# Redesigning a nanobody against a PRC-barrel domain protein

Target, a PRC-barrel domain-containing protein from Streptosporangiaceae: MLPGRVLDVSALIDIAVAKTEYSRSIAAMCLFRGGGICIPATGLAAVLSISPISTQVELFELVTTPGVKIDDFTHGKVGEIAEILDGSRDITAGHVVWCARSTKWPILTDRGGELVQYDQHITIDPLP

Starting nanobody, numbered sequentially like the target: QVQLQESGGGLVQAGGSLRLSCAASGHGFSLLVMGWFRQAPGKEREFVGAILWIDGGTSYADSVKDRFTISRDNAKNTVYLEMNNLKPEDTAVYYCAAIVTVRSGAYREEEYDYWGQGTQVTVSS

The predicted pose of the binder on its target:
């Protein structure tokens, strides 16, 4: 199976501002080996909304890289994401878990303990 | 600002071995991939192999598979190319290159951000 990752908001920030080297290194590994990167659009929007222009430029360069795909928040997913959330209002958590189910890829995140509460079968790749 | 310096090139007889080194130096960078390319006289520069910095995973061109080995020393920011069972057709200038931004792959020279000056390898019959 080709390696892939779903990027949570914390991984997007890590890549864009180089908080650590980890998220960039994992992304490079996935793309080097012919796998892919999935970015939930809701998480991307959340990060962009609080980011300075320099960070927004870095995120734009990431999302335009071949092998990196933005997963749109479409009408067809709304019911499943609402079911995942089960009363939570954390839309970015629901969307990232949905992407992990769909791709079967690990989620690169600093909140794995929280995310597994939504679905115990997802795989977490924790940020250091 | 990454500077790459190759070393270890020279003249070697067919069937022999040679080890190239490439040290990366500079400020404000994270190595993601280090690669080796070569350019024979009158030919286009071609991919030889690459190594992922995070876990040491490697990939090689078919023409050098099983004869060349890439390794790294994280502490020295140095990549190595061990070339065994050398053939006259391996004669080329060998270039070290580095990827420091997220790219779609590592097989094409346009994916690499920084390049060394090259080191000559000549394999005599």
């Amino acid at each position: 199976m080709l390696p892939g990752r779903v990027l949570d908001v914390s991984a997007l920030i890590d890549i864009a501002v180089a908080k650590t080297e980890y998220s960039r290194s994992i992304a490079a590994m996935c793309l080097f080996r012919g796998g892919g990167i999935c970015i939930p659009a809701t998480g991307l929007a959340a990060v962009l909304s609080i980011s300075p222009i320099s960070t927004q430029v870095e995120l734009f360069e990431l999302v335009t890289t071949p092998g990196v795909k933005i997963d749109d928040f479409t009408h067809g997913k709304v019911g499943e994401i609402a079911e995942i959330l089960d009363g939570s209002r954390d839309i970015t958590a629901g969307h990232v878990v949905w992407c992990a189910r769909s791709t079967k890829w690990p989620i690169l995140t600093d909140r794995g303990g929280e995310l597994v509460q939504y679905d115990q079968h997802i795989t977490i790749d924790p940020l250091p | 600002q990454v500077q790459l310096q190759e070393s270890g090139g020279g003249l070697v007889q067919a069937g022999g071995s040679l080890r190239l080194s490439c040290a990366a130096s500079g400020h404000g960078f994270s190595l993601l991939v280090m690669g080796w390319f070569r350019q024979a006289p009158g030919k286009e520069r071609e991919f030889v192999g690459a190594i992922l910095w995070i876990d040491g995973g490697t990939s090689y061109a078919d023409s050098v598979k099983d004869r060349f080995t890439i390794s790294r020393d994280n502490a020295k920011n140095t990549v190595y190319l061990e070339m065994n069972n050398l053939k006259p057709e391996d004669t080329a200038v060998y270039y070290c290159a580095a990827i420091v931004t997220v790219r779609s792959g590592a097989y094409r020279e346009e994916e690499y951000d920084y390049w060394g000056q090259g080191t000559q390898v000549t394999v005599s019959s």

The site is mostly helical. The nanobody's CDR1 and CDR2 loops cover the target's stretch from Glu21 to Arg33, while CDR3 also reaches the target's Leu62 and Pro66. Every structure and outcome here comes from computer prediction, not measurement.

Substitutions are always in the nanobody. Each variant is built from the current lead, initially the starting sequence, and compared with it.

## 1. Gly28 to Thr, Val102 to Ile, Gly105 to Asn

Val102 in CDR3 rests against the target's Arg24, Ala27 and Leu62, while neither glycine makes steady contact. The predicted hold on the target is about the same, so the lead stays.

Ile102 trades the target's Ala27 for Ile15, and Thr28 and Asn105 find no lasting partner. Small contact shifts in CDR1 bring no net gain.

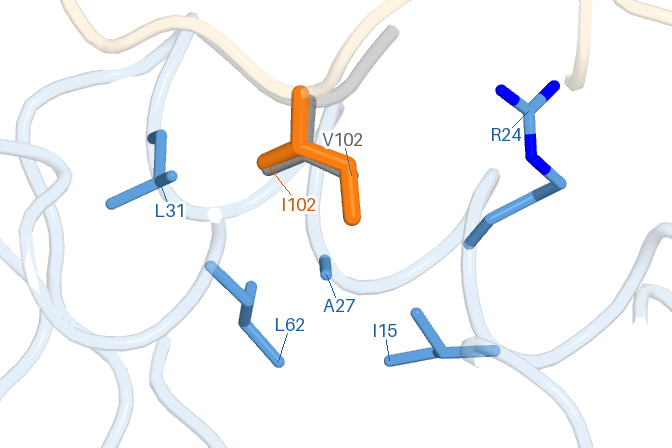
Val102 to Ile, with the old side chain gray, the new one orange, and target residues including Ile15, Arg24 and Leu62 blue. Each close-up shows one of several predicted models, with close polar atoms joined by dashes; a bond that most other predictions lack is treated as absent in the text.

## 2. Val33 to Phe, Leu52 to Val, Val100 to Gly

Val33 touches the target's Phe32, Leu52 covers its Ala28, Met29 and Phe32, and Val100 grazes its Arg24. This variant is predicted to bind far more loosely.

No reliable complex emerges. Enlarging one neighbor of the target's ring while shrinking another may spoil the fit.

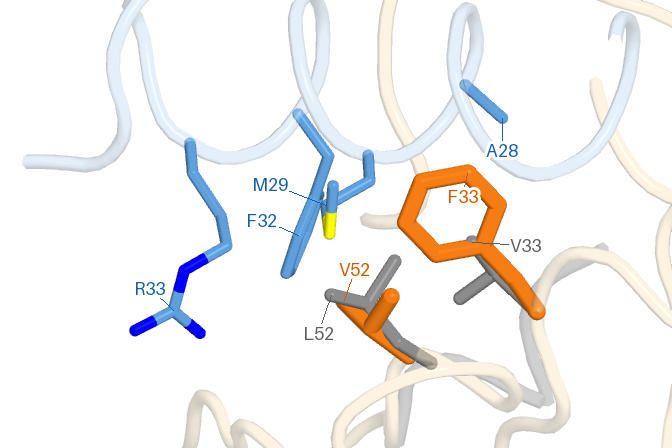
Leu52 to Val and Val33 to Phe, beside the target's Ala28, Met29 and Phe32.

## 3. Leu32 to Val, Asp55 to Leu, Val100 to Glu

Leu32 lies against the target's Arg24, Ser25 and Ala28, Asp55 forms a salt bridge with its Arg33, and Val100 brushes its Arg24. The variant is expected to be a much worse binder.

Its placement is uncertain. Leucine cannot pair with a charge and valine has less reach, so several losses may add up.

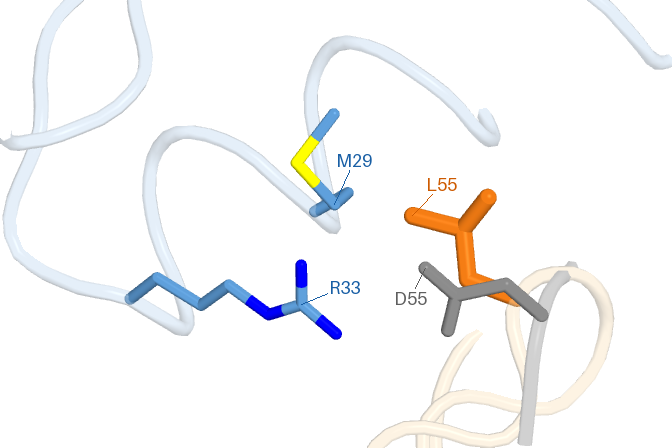
Asp55 to Leu, overlaid on the earlier pose near the target's Met29 and Arg33.

## 4. Val33 to Tyr, Tyr107 to Trp

Val33 meets the target's Phe32, while Tyr107 has no regular contact. Predicted binding suffers.

The model settles on no clear pose. Both variants with an aromatic ring at position 33 lose ground, suggesting limited room, though neither tests it alone.

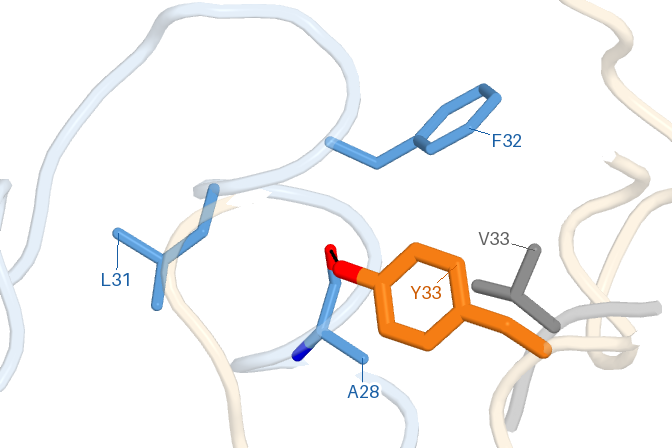
Val33 to Tyr, near the target's Ala28, Leu31 and Phe32.

## 5. Val33 to Ile, Val102 to Ile

Val33 sits against the target's Phe32, and Val102 against its Arg24, Ala27 and Leu62. With two isoleucines, the modelled nanobody holds on much more firmly and becomes the current lead.

Ile33 keeps the same partner, and Ile102 contacts the target's Ile15, Arg24 and Leu62. Each adds one carbon while keeping valine's branching, plausibly filling space more snugly. Ile102 brought no evident gain in variant 1, which points toward Ile33 without isolating it.

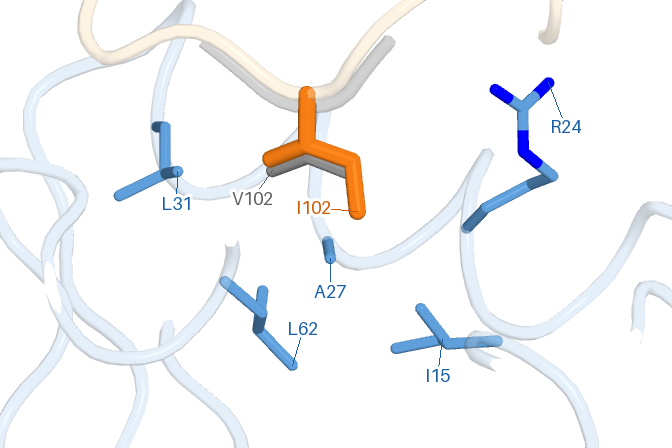
Val102 to Ile, among the target's Ile15, Arg24, Ala27 and Leu62.

## 6. Leu52 to Phe, Ile102 to Met, Ser104 to Ala

Leu52 now touches the target's Met29, Phe32 and Arg33. Ile102 meets its Ile15, Arg24 and Leu62, and Ser104 its Pro66. Computed binding is far worse.

There is no trustworthy pose. All three replacements are nonpolar, so hydrophobicity without the matching shape seems insufficient.

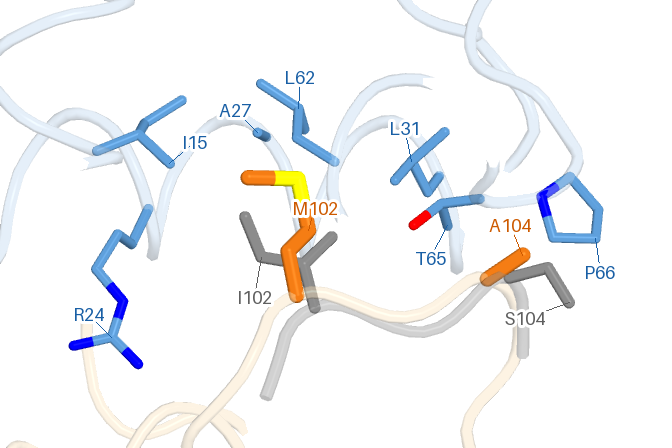
Ile102 to Met and Ser104 to Ala, with the target's Ile15, Arg24, Leu62 and Pro66.

## 7. Ile54 to Ala, Ser59 to Trp

In CDR2, Ile54 leans on the target's Ser25 and Ile26, and Ser59 started out against its Phe32. The predicted grip is much weaker.

The nanobody has no convincing placement. Alanine may leave a gap over the helix, tryptophan may crowd the target's ring, or both.

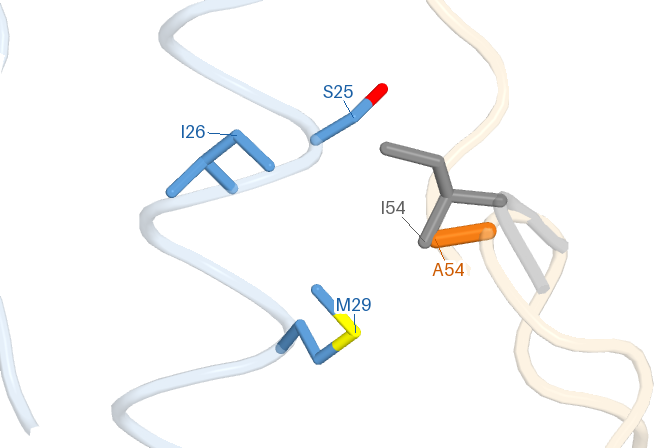
Ile54 to Ala, facing the target's Ser25, Ile26 and Met29.

## 8. Ile33 to Gly, Leu52 to Gly, Ile54 to Asp

Together, these three side chains cover the target's Ser25, Ile26, Met29, Phe32 and Arg33. The variant is predicted to be far looser than the lead.

No dependable complex forms. The glycines remove two hydrophobic side chains and aspartate puts a charge by a largely nonpolar patch, probably dismantling the central packing.

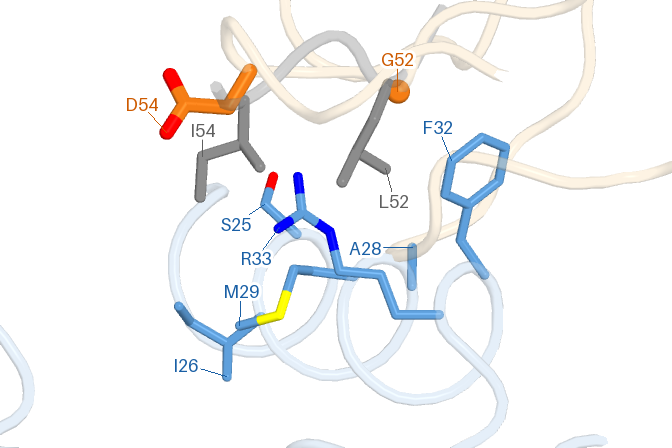
Ile54 to Asp and Leu52 to Gly, overlaid on the earlier pose by the target's Ser25, Ile26, Met29 and Phe32.

## 9. Asp55 to Ser

Asp55 pairs with the target's Arg33. The serine variant is a far poorer binder in the prediction.

This substitution alone leaves the pose unresolved. Serine is polar but short and uncharged, so the lost salt bridge is the likely cause.

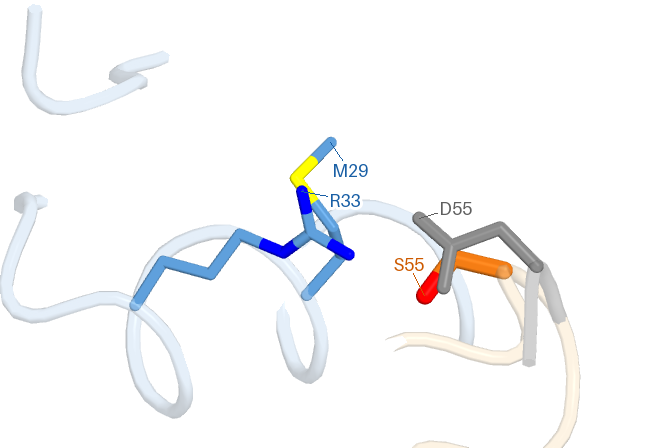
Asp55 to Ser, overlaid on the earlier pose beside the target's Met29 and Arg33.

## 10. Asp55 to Asn, Ile102 to Val, Glu111 to Leu

Asp55 bridges to the target's Arg33, Ile102 contacts its Ile15, Arg24 and Leu62, and Glu111 has no steady partner. Expected binding drops sharply.

The pose is again uncertain. Asparagine keeps aspartate's approximate shape without its charge, so the result fits a need for that charge, although the other substitutions may contribute.

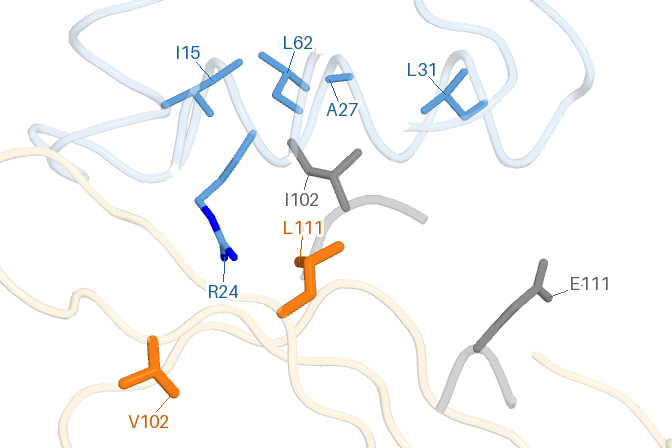
Ile102 to Val and Glu111 to Leu, overlaid on the earlier pose with the target's Ile15, Arg24 and Leu62.

## 11. Ala106 to Tyr

Ala106 in CDR3 touches the target's Phe32 with its lone methyl group. With tyrosine, the nanobody is predicted to hold more firmly, making this the current lead.

Tyr106 keeps that partner, and Leu52 regains the target's Ala28. The tyrosine ring probably offers the target's phenylalanine a broader surface than alanine can.

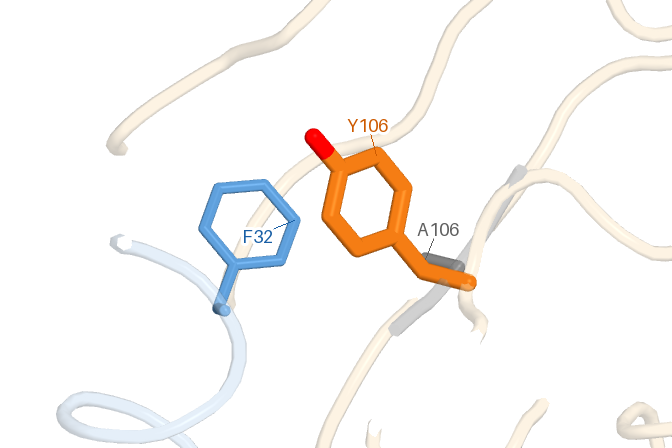
Ala106 to Tyr, next to the target's Phe32.

## 12. Ser30 to Tyr, Ile33 to Val, Tyr106 to Val

Ser30 hydrogen-bonds to the target's Glu21, while Ile33 and Tyr106 both contact its Phe32. Modelled binding is much worse.

Tyr30 touches the glutamate without the hydrogen bond. Val106 still reaches the target's ring, but Val33 no longer does so steadily. Ile54 and Ser59 pick up contacts, while Leu52 loses one. Thinner packing around the ring and the missing bond could both matter.

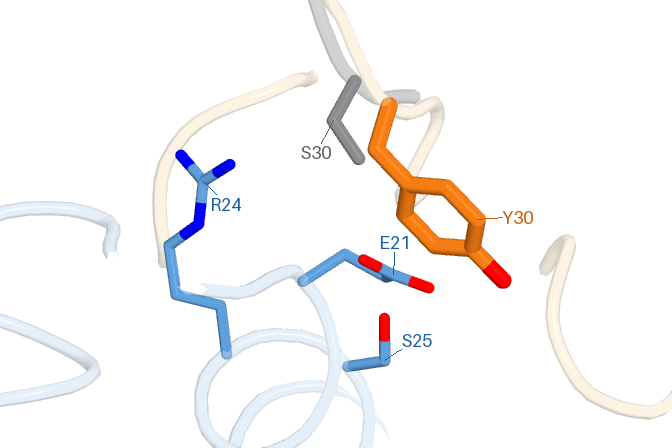
Ser30 to Tyr, near the target's Glu21, Arg24 and Ser25.

## 13. Gly28 to Thr, Thr101 to Arg, Gly105 to Leu

Thr101 only skims the target's Arg24, and neither glycine has a lasting contact. The predicted hold is stronger, and all three substitutions enter the current lead.

Arg101 forms salt bridges with the target's Glu58 and Glu61, Leu105 settles against its Pro66, and Thr28 makes no steady contact. Ser30 gains a backbone hydrogen bond to the target's Arg24, while Ile54 slips off its Ile26. The charge pairing and new nonpolar contact are plausible contributors, but neither is tested separately.

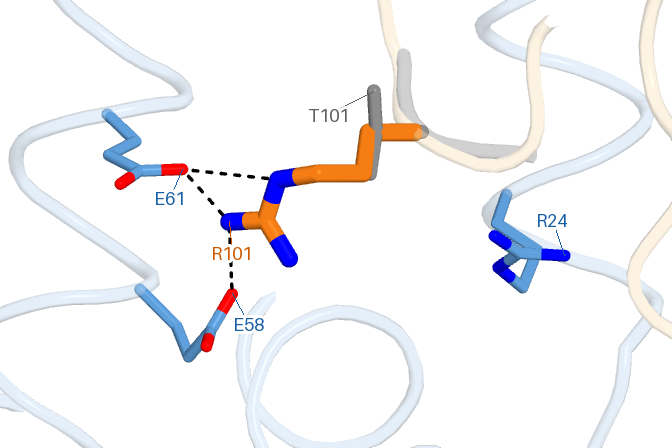
Thr101 to Arg, with the target's Arg24, Glu58 and Glu61.

## 14. Leu32 to Trp, Ile54 to Gln

Leu32 covers the target's Arg24, Ser25 and Ala28, and Ile54 now meets its Ser25 and Met29. Binding is expected to be far looser.

The model cannot place this variant reliably. Tryptophan may be too bulky against the helix, and glutamine too polar for the methionine.

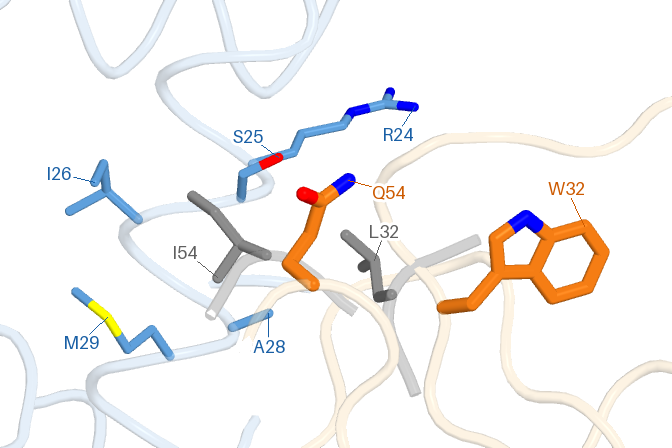
Leu32 to Trp and Ile54 to Gln, along the target's Arg24, Ser25, Ala28 and Met29.

## 15. Leu32 to Asn, Arg101 to Asn, Ser104 to Thr

Leu32 lies on the target's helix, and Arg101 pairs with its Glu58 and Glu61. Ser104 touches the target's Leu31 and hydrogen-bonds to its Pro66 backbone. This is a much worse predicted binder.

With no clear pose, lost hydrophobic packing and salt bridges are reasonable suspects. Threonine's own effect is unknown.

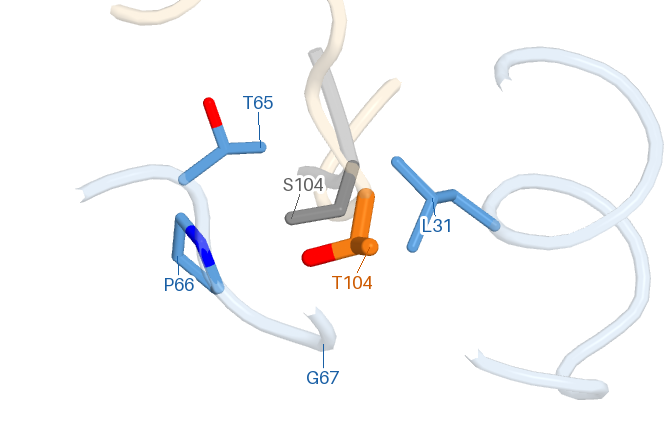
Ser104 to Thr, near the target's Leu31, Thr65 and Pro66.

## 16. Ile33 to Leu

Ile33 rests on the target's Phe32. Computed binding suffers with leucine.

Leu33 still touches that ring and Ser59 joins it, so contacts alone do not explain the decline. Leucine is the same size but branches farther from the backbone, suggesting that exact shape matters here.

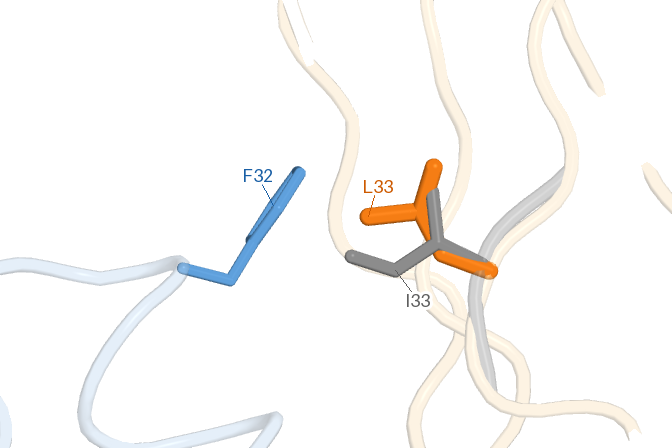
Ile33 to Leu, beside the target's Phe32.

## 17. Thr58 to Ser

Thr58 in CDR2 only grazes the target's Phe32. With serine, the modelled nanobody holds about as firmly, and the lead stays.

Ser58 makes the same glancing contact, so the missing methyl group probably contributes little.

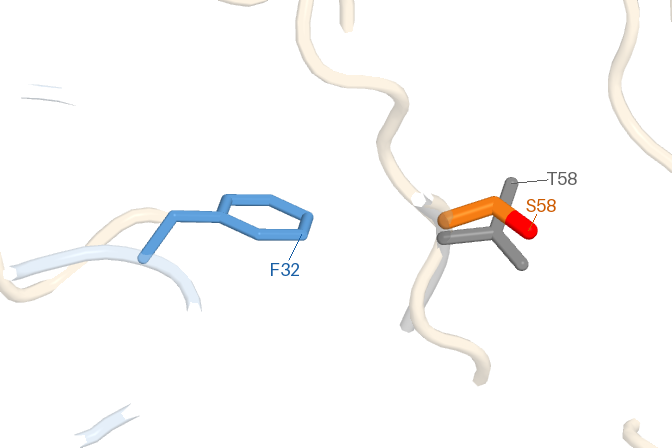
Thr58 to Ser, near the target's Phe32.

## What this target wants

The best design is variant 13, carrying Thr28, Ile33, Arg101, Ile102, Leu105 and Tyr106. It has a confidently modelled interface and far better predicted binding than the start.

Final nanobody: QVQLQESGGGLVQAGGSLRLSCAASGHTFSLLIMGWFRQAPGKEREFVGAILWIDGGTSYADSVKDRFTISRDNAKNTVYLEMNNLKPEDTAVYYCAAIVRIRSLYYREEEYDYWGQGTQVTVSS

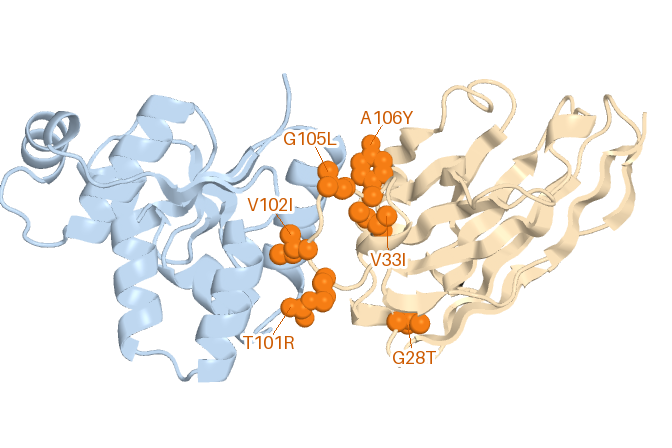
The final complex, with the target pale blue, the nanobody pale orange, and side chains that differ from the start as orange spheres.

The predictions favor fitted hydrophobic packing around the target's Phe32: isoleucine at nanobody position 33, leucine at 52 and tyrosine at 106. The nanobody's Leu32 and Ile54 extend this cover along the helix, and its Ile102 reaches the target's Ile15 and Leu62. Its Ser104 and Leu105 meet the target's Pro66.

They also favor complementary charges. Asp55 opposite the target's Arg33 has the clearest support, while Arg101 opposite its Glu58 and Glu61 belongs to a beneficial group of substitutions.

The predictions argue against neutralizing position 55 or swapping Ile33 even for leucine. Aromatic, smaller or polar replacements at 32, 33, 52 and 54 also fare poorly, although those are tested only in combination.